# Supplementary Note: Sequential mutations in a nanobody directed at a SpoIIAA-like protein from Mariprofundus

The target was a SpoIIAA-like protein from the bacterium Mariprofundus; the sequence used may be one domain of it. The binder was a nanobody, numbered sequentially along the chain shown. Structures and binding effects alike were computed with a structure prediction model, and nothing was measured.

Target sequence: MSIELEFKSNGVIIWHSGVVTGEDLILANKDVYSYKYDEGLLFQLADLSDVEDFDVSSNDMATLAAMDKQFIKGIKQFGCTVAPTDVLFGASRQWSAQAQKDGFDSHVVRSMDEAIAWFKSKGITVTLENKLDE

Starting nanobody sequence: QVQLVESGGGSVQPGGSLRLSCVVSGYTPSIDGMGWFRQVPGKGLEWVSGIDTGDGTAYYADSVKGRFTISQDNAKNTVYLQMNSLKPEDTAMYYCAAAFFLVILQLFIFYWGKGTQVTVSS

A model of the two together, with the target as the first chain:
Amino acid sequence: MSIELEFKSNGVIIWHSGVVTGEDLILANKDVYSYKYDEGLLFQLADLSDVEDFDVSSNDMATLAAMDKQFIKGIKQFGCTVAPTDVLFGASRQWSAQAQKDGFDSHVVRSMDEAIAWFKSKGITVTLENKLDE
Amino acid sequence: QVQLVESGGGSVQPGGSLRLSCVVSGYTPSIDGMGWFRQVPGKGLEWVSGIDTGDGTAYYADSVKGRFTISQDNAKNTVYLQMNSLKPEDTAMYYCAAAFFLVILQLFIFYWGKGTQVTVSS
Repeated sequence: MSIELEFKSNGVIIWHSGVVTGEDLILANKDVYSYKYDEGLLFQLADLSDVEDFDVSSNDMATLAAMDKQFIKGIKQFGCTVAPTDVLFGASRQWSAQAQKDGFDSHVVRSMDEAIAWFKSKGITVTLENKLDE
Repeated sequence: QVQLVESGGGSVQPGGSLRLSCVVSGYTPSIDGMGWFRQVPGKGLEWVSGIDTGDGTAYYADSVKGRFTISQDNAKNTVYLQMNSLKPEDTAMYYCAAAFFLVILQLFIFYWGKGTQVTVSS
């Protein structure tokens, strides 16, 4: 399993690990879109700490882009990515800057604790089920 | 499948310049950015520079800021990395990458070229 979803009433935490495939991403996107958020989908928090590589075809990428376009129009939400490695962090800075041009409030940090603090500064509470003392 | 071919590598003395090119071909329905990474033998990949292919905004790693310039020519589907004031520590295999960004999962995906060698000998 390369993707685990931790659903909340107001958002989702996305745990990526190992080799992340296009099929896994498509299935995860479907689950994110189909989940019933009691407070609405206000945040997405992706943790890339355990990612080793990506194996995503151009066809899978086109499918994912179409899903994002269908879902994200007219949605206000906050996004954060945990990218502890220099490669992921550098690329994530470019990603965050480009997302902000599209009107999404997005941020990149090196640790989960930093992500939770950033969301709190935006008025969004994010709680980890098994990591409350971290 | 997206295909990327780098060229323009070579050997130069410290203080010299090189211009790398990356030609993009194949299926490219929504490339969000292009970038350059480098790898010194026995070390991990290092992100060097990126460009927003939509509006041309450039991004740089601190280690190359002020010395390297990324640019694009959309008519030729080509991205360039102008590398000035080269240092021995810039010696690496340089890889071009195409970036696709996903908002809903807060994720980005890279497709990679085969690389072009840059050697700065002192």

The modelled site combined helices, strands and loops of the target. Much of it was nonpolar, with Leu25, Phe54, Met61, Leu64, Val87, Leu88, Ala91 and Trp95 among its residues. Polar and charged groups lay between and around them, including His16, Gln44, Asp68, Arg93, Gln94 and Lys101.

In the starting model, the long, greasy CDR3 of the nanobody supplied most of the contacts. CDR2 added polar ones, with binder Asp52 and Asp55 forming salt bridges to target Lys101. Each mutant below was compared with the parent, meaning the best design at that point.

## 1. Mutant Q106M

Consider Q106M, in CDR3. Relative to the parent, the predicted affinity of the binder for the target was neither raised nor lowered. In the parent, Gln106 lay against target Gln44 and Gly79, and its backbone hydrogen-bonded to Thr81. Met106 kept the packing and extended it to Cys80, Trp95 and Phe104, but the backbone bond was lost. Binder Tyr111 also lost its packing on Val56 and a hydrogen bond to the backbone of Ser57. The added nonpolar contact may have been offset by these losses. The parent was retained.

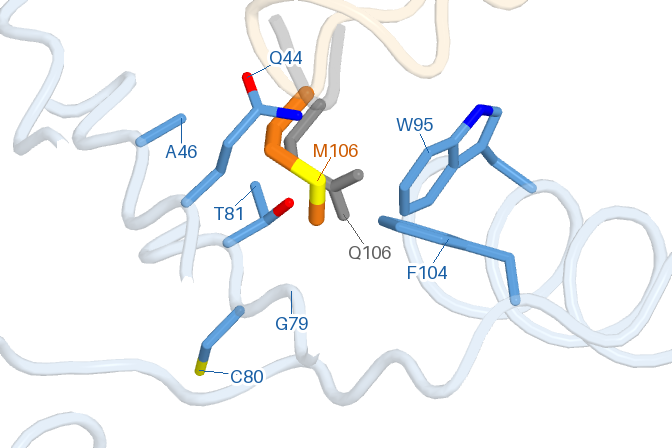
Close-up of Q106M, with the old side chain in gray, the new one in orange and target residues Gln44, Ala46, Gly79, Cys80, Thr81, Trp95 and Phe104 in blue. The close-ups each come from a single predicted structure, whose polar contacts are dashed; the text follows the consensus of the predictions, so the two can differ.

## 2. Mutant L107F

The L107F mutant, also altered in CDR3, showed improved predicted binding to the target. Leu107 had packed on target His16, Leu25, Leu48 and Phe54. Phe107 instead packed on Leu88, Ala91, Trp95 and Val108. Nearby, the backbone of binder Tyr60 gained a hydrogen bond to Arg93 and that of Ile104 gained one to His16, while binder Thr57 lost its hydrogen bond to Lys101. A plausible reason for the gain is that a large aromatic side chain suited this nonpolar surface, which includes the aromatic Trp95. L107F was carried forward into the new parent.

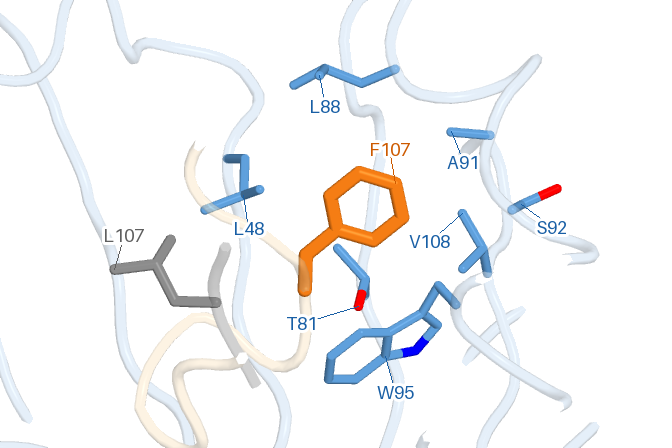
Close-up of L107F, with target residues Leu48, Thr81, Leu88, Ala91, Ser92, Trp95 and Val108 drawn.

## 3. Mutant F108G

The binder was next changed by F108G, at the neighbouring CDR3 position. What followed for predicted binding was impairment. Phe108 had packed on target Gln94, Trp95 and Gln98, whereas Gly108 kept only a marginal contact with Trp95. Binder Phe101 picked up packing on Gln98, but Phe107 lost its contact with Ala91. Glycine has no side chain beyond a hydrogen atom, so the loss probably reflects the missing aromatic surface. The parent stayed as it was.

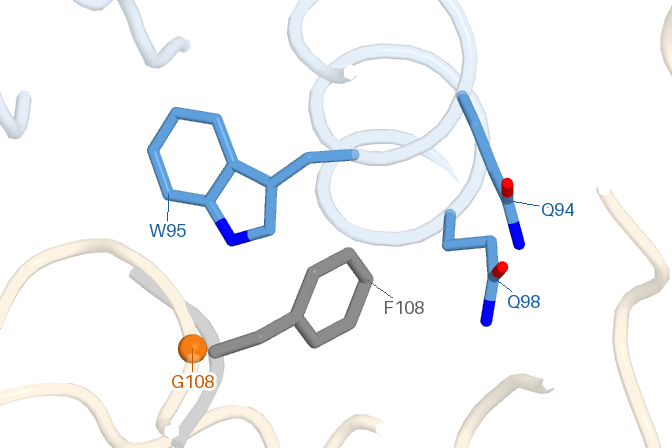
Close-up of F108G, with target residues Gln94, Trp95 and Gln98 drawn.

## 4. Mutant Y27Q + V103N

The mutant carrying Y27Q in CDR1 and V103N in CDR3 looked like neither a better nor a worse binder than the parent, as far as the model could predict. Tyr27 had packed on target Ser58, and Gln27 only grazed it. Val103 had packed on Asp68 and Phe104, with a backbone hydrogen bond to Asp68. Asn103 kept that bond, packed on Ile72 and added side-chain hydrogen bonds to Tyr33 and Gln44. The new polar contacts may have made up for the packing that was lost, but the mutations were tested together and their separate effects are unknown. Neither was carried forward.

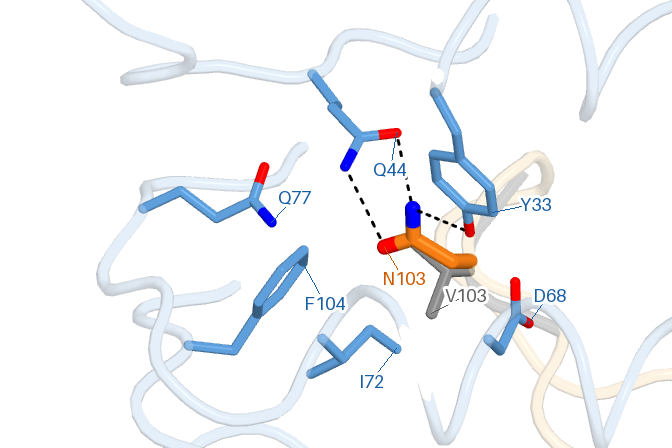
Close-up of V103N, with target residues Tyr33, Gln44, Asp68, Ile72, Gln77 and Phe104 drawn.

## 5. Mutant Y27R

Y27R, in CDR1, was predicted to be a loss for binding. The packing of Tyr27 on target Ser58 disappeared, and Arg27 formed no lasting contact with the target. The backbone hydrogen bond from binder Val2 to Ser58 was lost too, although binder Thr57 gained a hydrogen bond to Lys101. Gln27 had also given up most of the Ser58 contact without a predicted penalty, albeit alongside V103N, so the positive charge of arginine may have been the less welcome feature. The parent was kept.

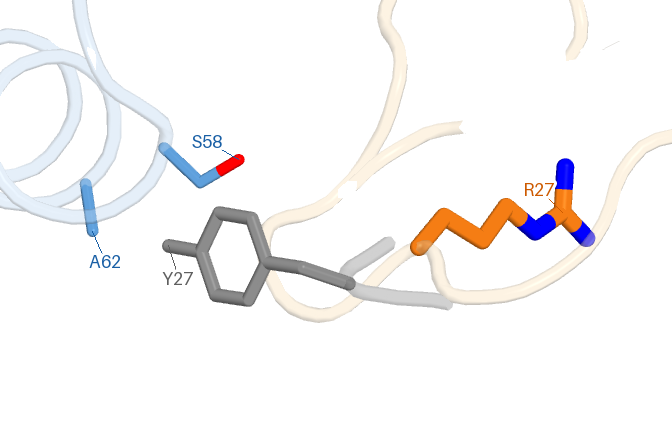
Close-up of Y27R, with target residues Ser58 and Ala62 drawn.

## 6. Mutant I51M

For I51M, in CDR2, the predicted binding outlook was neutral. Ile51 met the target through a backbone hydrogen bond to Gln94, and Met51 made the same bond. Because the backbone rather than the side chain formed this contact, exchanging one nonpolar side chain for another would be expected to matter little. The parent was unchanged.

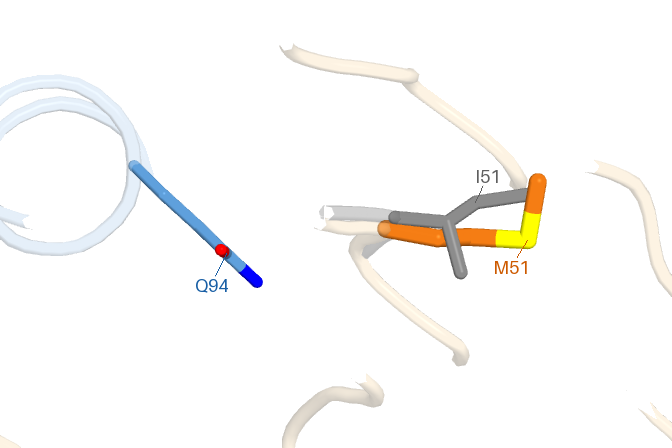
Close-up of I51M, with target residue Gln94 drawn.

## 7. Mutant I109P

Consider I109P, in CDR3. Relative to the parent, the predicted affinity of the binder for the target was lowered. Ile109 had packed on target Phe54, Val56 and Met61, a nonpolar patch, and Pro109 held no stable contact there. Elsewhere, binder Phe107 lost packing on Val108, Phe108 lost packing on Gln98, and Tyr111 lost its hydrogen bond to the backbone of Val56. Gains by binder Thr57, Leu102 and Leu105 did not prevent the predicted decline. The likeliest explanation is the loss of isoleucine's nonpolar packing. The mutation was not carried forward.

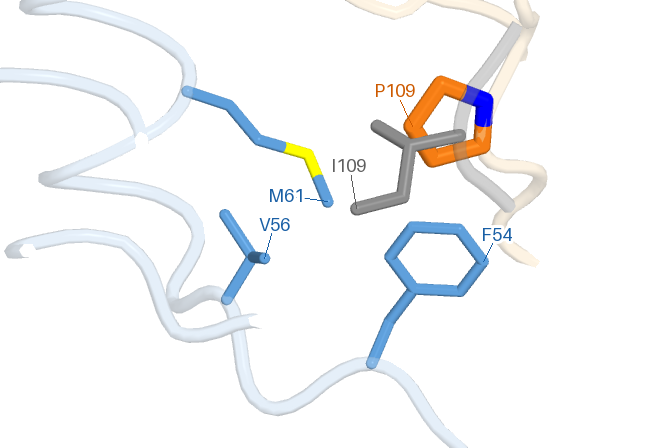
Close-up of I109P, with target residues Phe54, Val56 and Met61 drawn.

## 8. Mutant Y59H + L105Y

The mutant combining Y59H in CDR2 with L105Y in CDR3 showed greatly reduced predicted binding to the target. In the parent, Tyr59 packed on target Arg93, Gln94 and Ala97, while Leu105 packed on His16 and Phe54. The model could not place either replacement reliably against the target, so the new contacts cannot be read and do not explain the result. Nor can the loss be assigned to one mutation. The parent was retained.

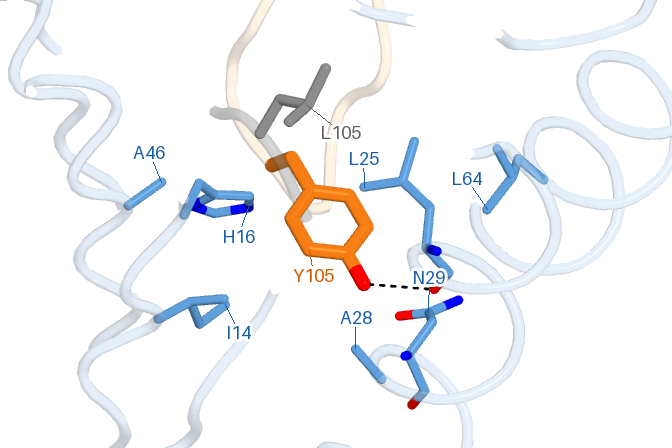
Close-up of L105Y, with target residues Ile14, His16, Leu25, Ala28, Asn29, Ala46 and Leu64 drawn.

## 9. Mutant F101M + Q106M

The binder was changed by F101M and Q106M together, both in CDR3. What followed for predicted binding was enhancement. Phe101 had packed on target Trp95, Ala99, Asp102 and Phe104; Met101 packed on Trp95, Gln98 and Ala99. At position 106, methionine kept the packing on Gln44, Ala46 and Gly79, exchanged Cys80 for Trp95 and Phe104, and preserved the backbone hydrogen bonds to Thr81 and Trp95. The backbone bond from binder Val2 to Ser58 was lost.

Methionine's nonpolar side chain may have suited the surface around Trp95. Q106M alone had been neutral, but in an earlier parent with Leu107, so the gain cannot be divided between the mutations. Both were carried forward.

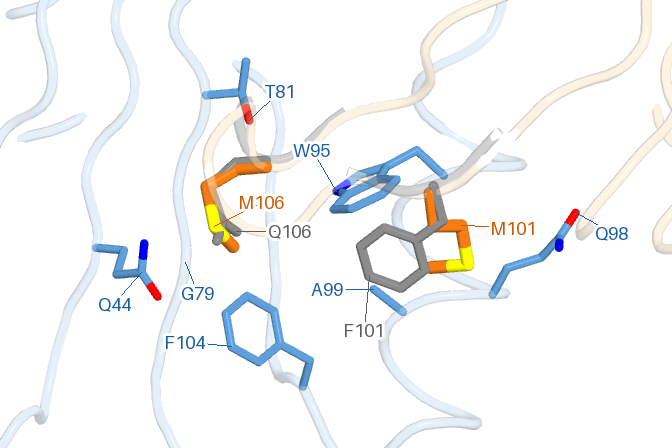
Close-up of F101M and Q106M, with target residues Gln44, Gly79, Thr81, Trp95, Gln98, Ala99 and Phe104 drawn.

## 10. Mutant A99L

The A99L mutant looked like a much worse predicted binder than the parent. Binder Ala99, near the start of CDR3, had made no stable contact with the target, and Leu99 packed on target Gln94. Binder Thr57, Tyr59 and Leu102 also gained contacts. Against this, binder Gln1 lost a hydrogen bond to Ser58, Trp47 lost packing on Ala91, and the backbone of Tyr60 lost its bond to Arg93. These changes do not clearly account for so large a drop, though the bulkier side chain may have disturbed its surroundings. The parent was kept.

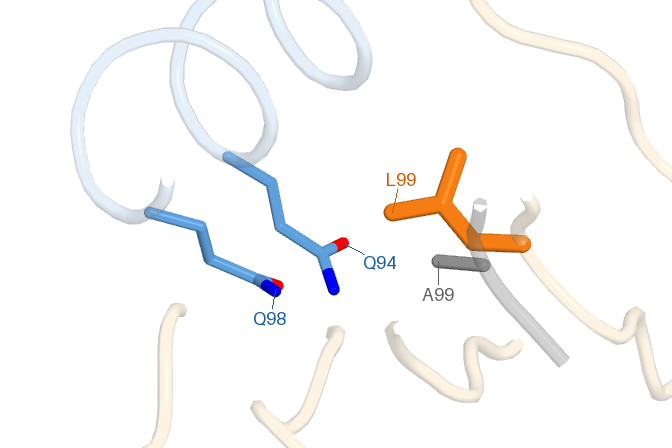
Close-up of A99L, with target residues Gln94 and Gln98 drawn.

## 11. Mutant L105S + F110I

L105S with F110I, both in CDR3, was predicted to be a large loss for binding. Leu105 had packed on target His16 and Phe54, while Phe110 had made only slight contact with Ala91. Neither new side chain was positioned with confidence, so the contacts offer no explanation, and this mutant alone could not show which mutation mattered. The parent was unchanged.

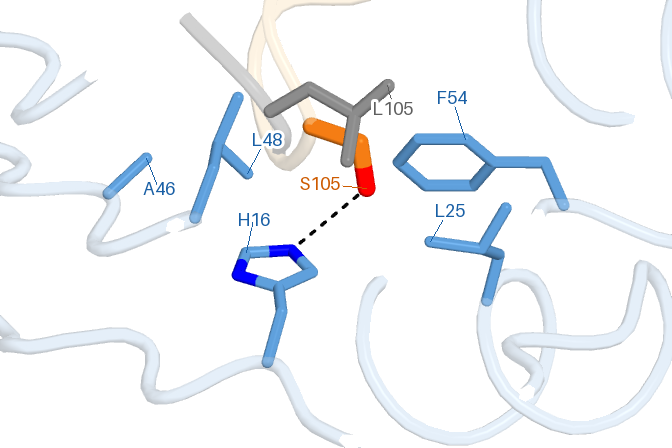
Close-up of L105S, with target residues His16, Leu25, Ala46, Leu48 and Phe54 drawn.

## 12. Mutant F107L + F110I

For F107L with F110I, the predicted binding outlook was strongly negative. Phe107 had packed on target Leu88, Ala91, Trp95 and Val108. Leu107 turned to His16, Leu25 and Phe54, much as the original leucine had. Ile110 kept the same faint contact with Ala91 as Phe110. The backbone bond from binder Tyr60 to Arg93 and the hydrogen bond from binder Gln1 to Ser58 also vanished. Loss of the aromatic packing at position 107 is a likely contributor, but the effect of F110I was not isolated. Neither mutation was carried forward.

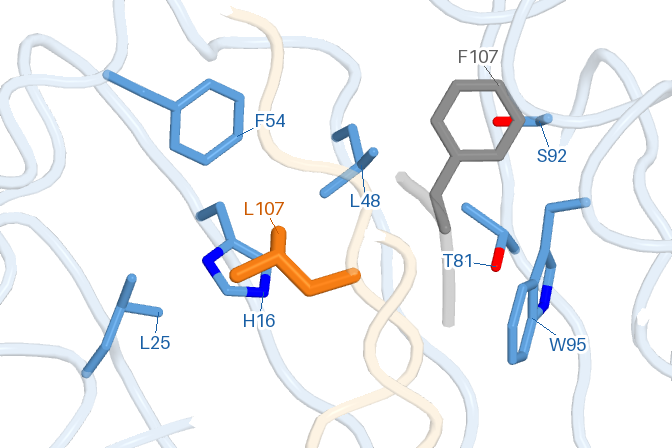
Close-up of F107L in the mutant with F110I, with target residues His16, Leu25, Leu48, Phe54, Thr81, Ser92 and Trp95 drawn.

## 13. Mutant Y59L + F107L

Consider Y59L, in CDR2, together with F107L, in CDR3. Relative to the parent, the predicted affinity of the binder for the target was far lower. Tyr59 had packed on target Gln94 and Ala97, and Phe107 on Leu88, Ala91, Trp95 and Val108. Both substitutions replaced an aromatic side chain with leucine, which may have weakened this packing. The model gave no dependable position for either leucine, however, and the separate contributions remained unresolved. The parent was retained.

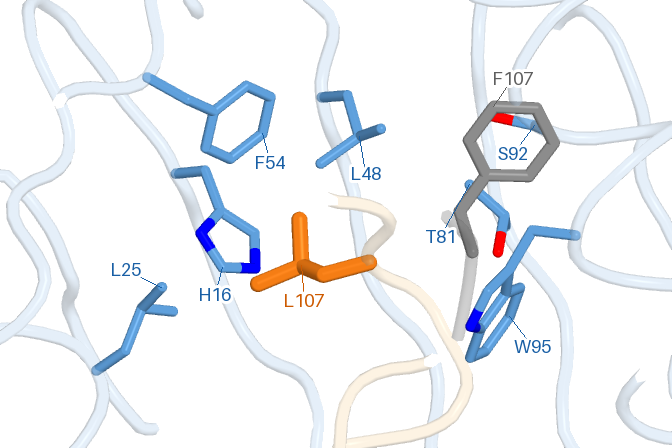
Close-up of F107L in the mutant with Y59L, with target residues His16, Leu25, Leu48, Phe54, Thr81, Ser92 and Trp95 drawn.

## 14. Mutant Y59V + L102F

The mutant with Y59V in CDR2 and L102F in CDR3 showed much reduced predicted binding to the target. Tyr59 had packed on target Gln94 and Ala97, and Leu102 on Met61 and Leu64. Both replacements were nonpolar, but neither was placed reliably, so the contacts do not explain the drop. It cannot be attributed to either mutation alone. The parent stayed in place.

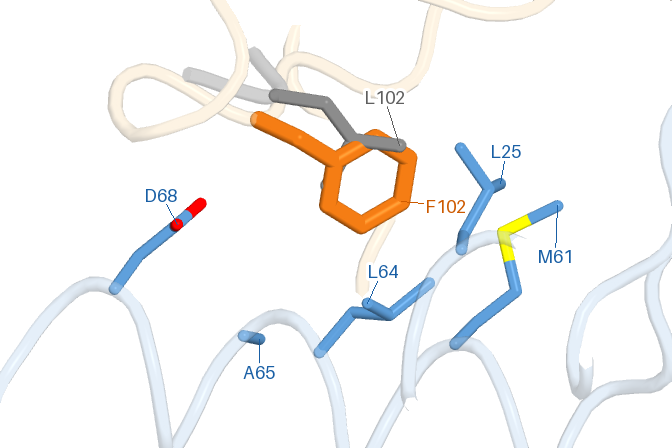
Close-up of L102F, with target residues Leu25, Met61, Leu64, Ala65 and Asp68 drawn.

## 15. Mutant L105S

The binder was changed by L105S alone. What followed for predicted binding was severe impairment. Leu105 had packed on target His16 and Phe54; Ser105 formed a hydrogen bond to His16 but no longer packed on Phe54. Binder Phe107 shifted onto Phe54 and lost its packing on Trp95, and the backbone bond from binder Ile104 to His16 was lost. A small polar side chain probably could not replace leucine's nonpolar contact. The parent was kept.

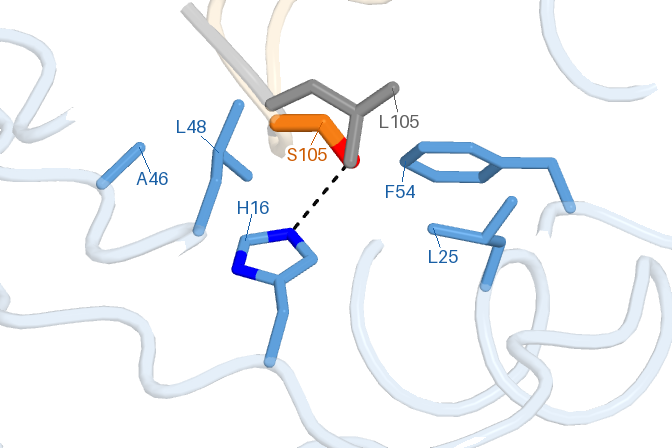
Close-up of L105S as a single mutation, with target residues His16, Leu25, Ala46, Leu48 and Phe54 drawn.

## 16. Mutant I51V + Y111L

The mutant combining I51V in CDR2 with Y111L at the end of CDR3 looked like a better predicted binder than the parent. Val51 preserved the backbone hydrogen bond to target Gln94. Tyr111 had packed on Met61 and hydrogen-bonded to the backbone of Val56; Leu111 gave up that bond and kept the packing on Met61. Binder Val2 gained packing on Ser58, and Met106 gained packing on Cys80 and Thr81. Leucine may suit the nonpolar Met61 well enough to make the lost hydrogen bond dispensable, but this mutant did not separate the two effects. Both mutations were carried forward.

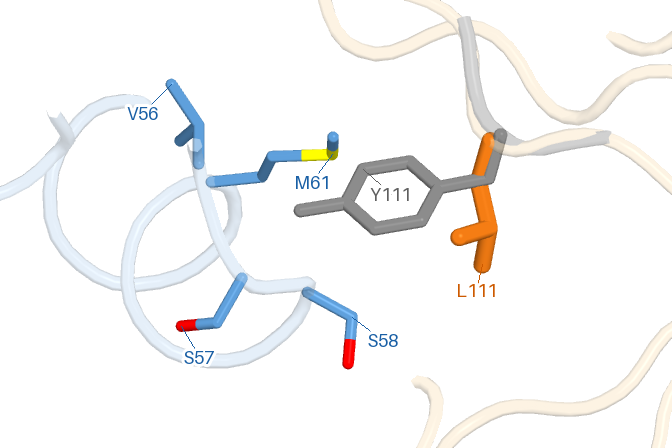
Close-up of Y111L, with target residues Val56, Ser57, Ser58 and Met61 drawn.

## 17. Mutant A99L + F107L

A99L with F107L, both in CDR3, was predicted to be a large loss for binding. Binder Ala99 had no stable target contact, and Leu99 only skimmed Gln94 and Gln98. Phe107 had packed on target Leu88, Ala91, Ser92, Trp95 and Val108, whereas Leu107 returned to His16, Leu25, Leu48 and Phe54. Losing the aromatic contact with Trp95 may have contributed, but A99L had been strongly unfavorable by itself, so the cost of F107L cannot be isolated. The parent was unchanged.

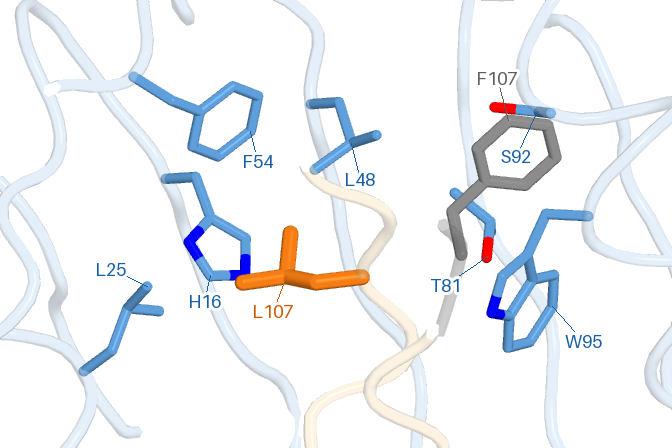
Close-up of F107L in the mutant with A99L, with target residues His16, Leu25, Leu48, Phe54, Thr81, Ser92 and Trp95 drawn.

## 18. Mutant V51I

For V51I, which restored the original CDR2 residue, the predicted binding outlook was neutral. Ile51 made the same backbone hydrogen bond to target Gln94 as Val51, which probably explains the tolerance. The result also suggests that the gain seen with I51V and Y111L together owed little to I51V and came mainly from Y111L. The parent was retained.

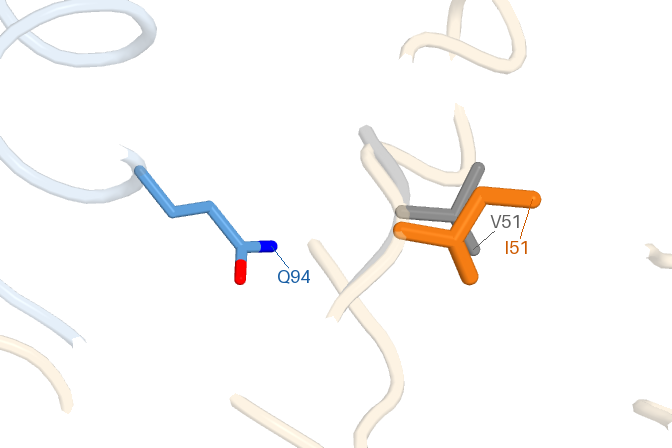
Close-up of V51I, with target residue Gln94 drawn.

## Final design and what the target favors

The best design was the mutant that carried I51V, F101M, Q106M, L107F and Y111L relative to the start. Its predicted binding was far better than that of the starting nanobody, and its interface was modelled with confidence.

Final nanobody sequence: QVQLVESGGGSVQPGGSLRLSCVVSGYTPSIDGMGWFRQVPGKGLEWVSGVDTGDGTAYYADSVKGRFTISQDNAKNTVYLQMNSLKPEDTAMYYCAAAFMLVILMFFIFLWGKGTQVTVSS

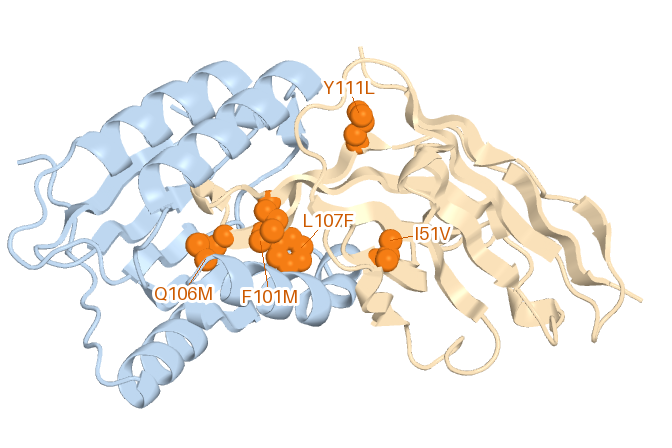
The whole final complex, with the target in pale blue, the binder in pale orange and the side chains that differ from the start shown as orange spheres.

The predictions favored a nonpolar CDR3 with particular shapes at particular positions. Phenylalanine was preferred at 107, where it packed on target Leu88, Ala91 and Trp95. Leucine there did worse in every comparison, although the later reversals to it always came with another mutation. Position 108 also favored phenylalanine over glycine. Leucine at 105 mattered for packing on His16 and Phe54, and serine alone was strongly unfavorable. Isoleucine at 109 suited Phe54, Val56 and Met61, where proline did not.

Methionine at 101 and 106 was favorable as a pair, and leucine at 111 was probably so. Position 51 tolerated isoleucine, valine or methionine, consistent with its backbone contact. Binder Ala99 was best left small. At position 27, arginine was unfavorable, while glutamine was tolerated in company with V103N.

Tyr59 and Leu102 are prudent to keep, but their changes were tested only in combinations, so their individual importance is unproven. The salt bridges from binder Asp52 and Asp55 to target Lys101 persisted in the final model and are reasonable to preserve, though neither residue was tested. Overall, the predictions favored well-matched nonpolar side chains across the CDR3 contact, and warned against removing them, inserting proline at 109 or adding bulk at 99.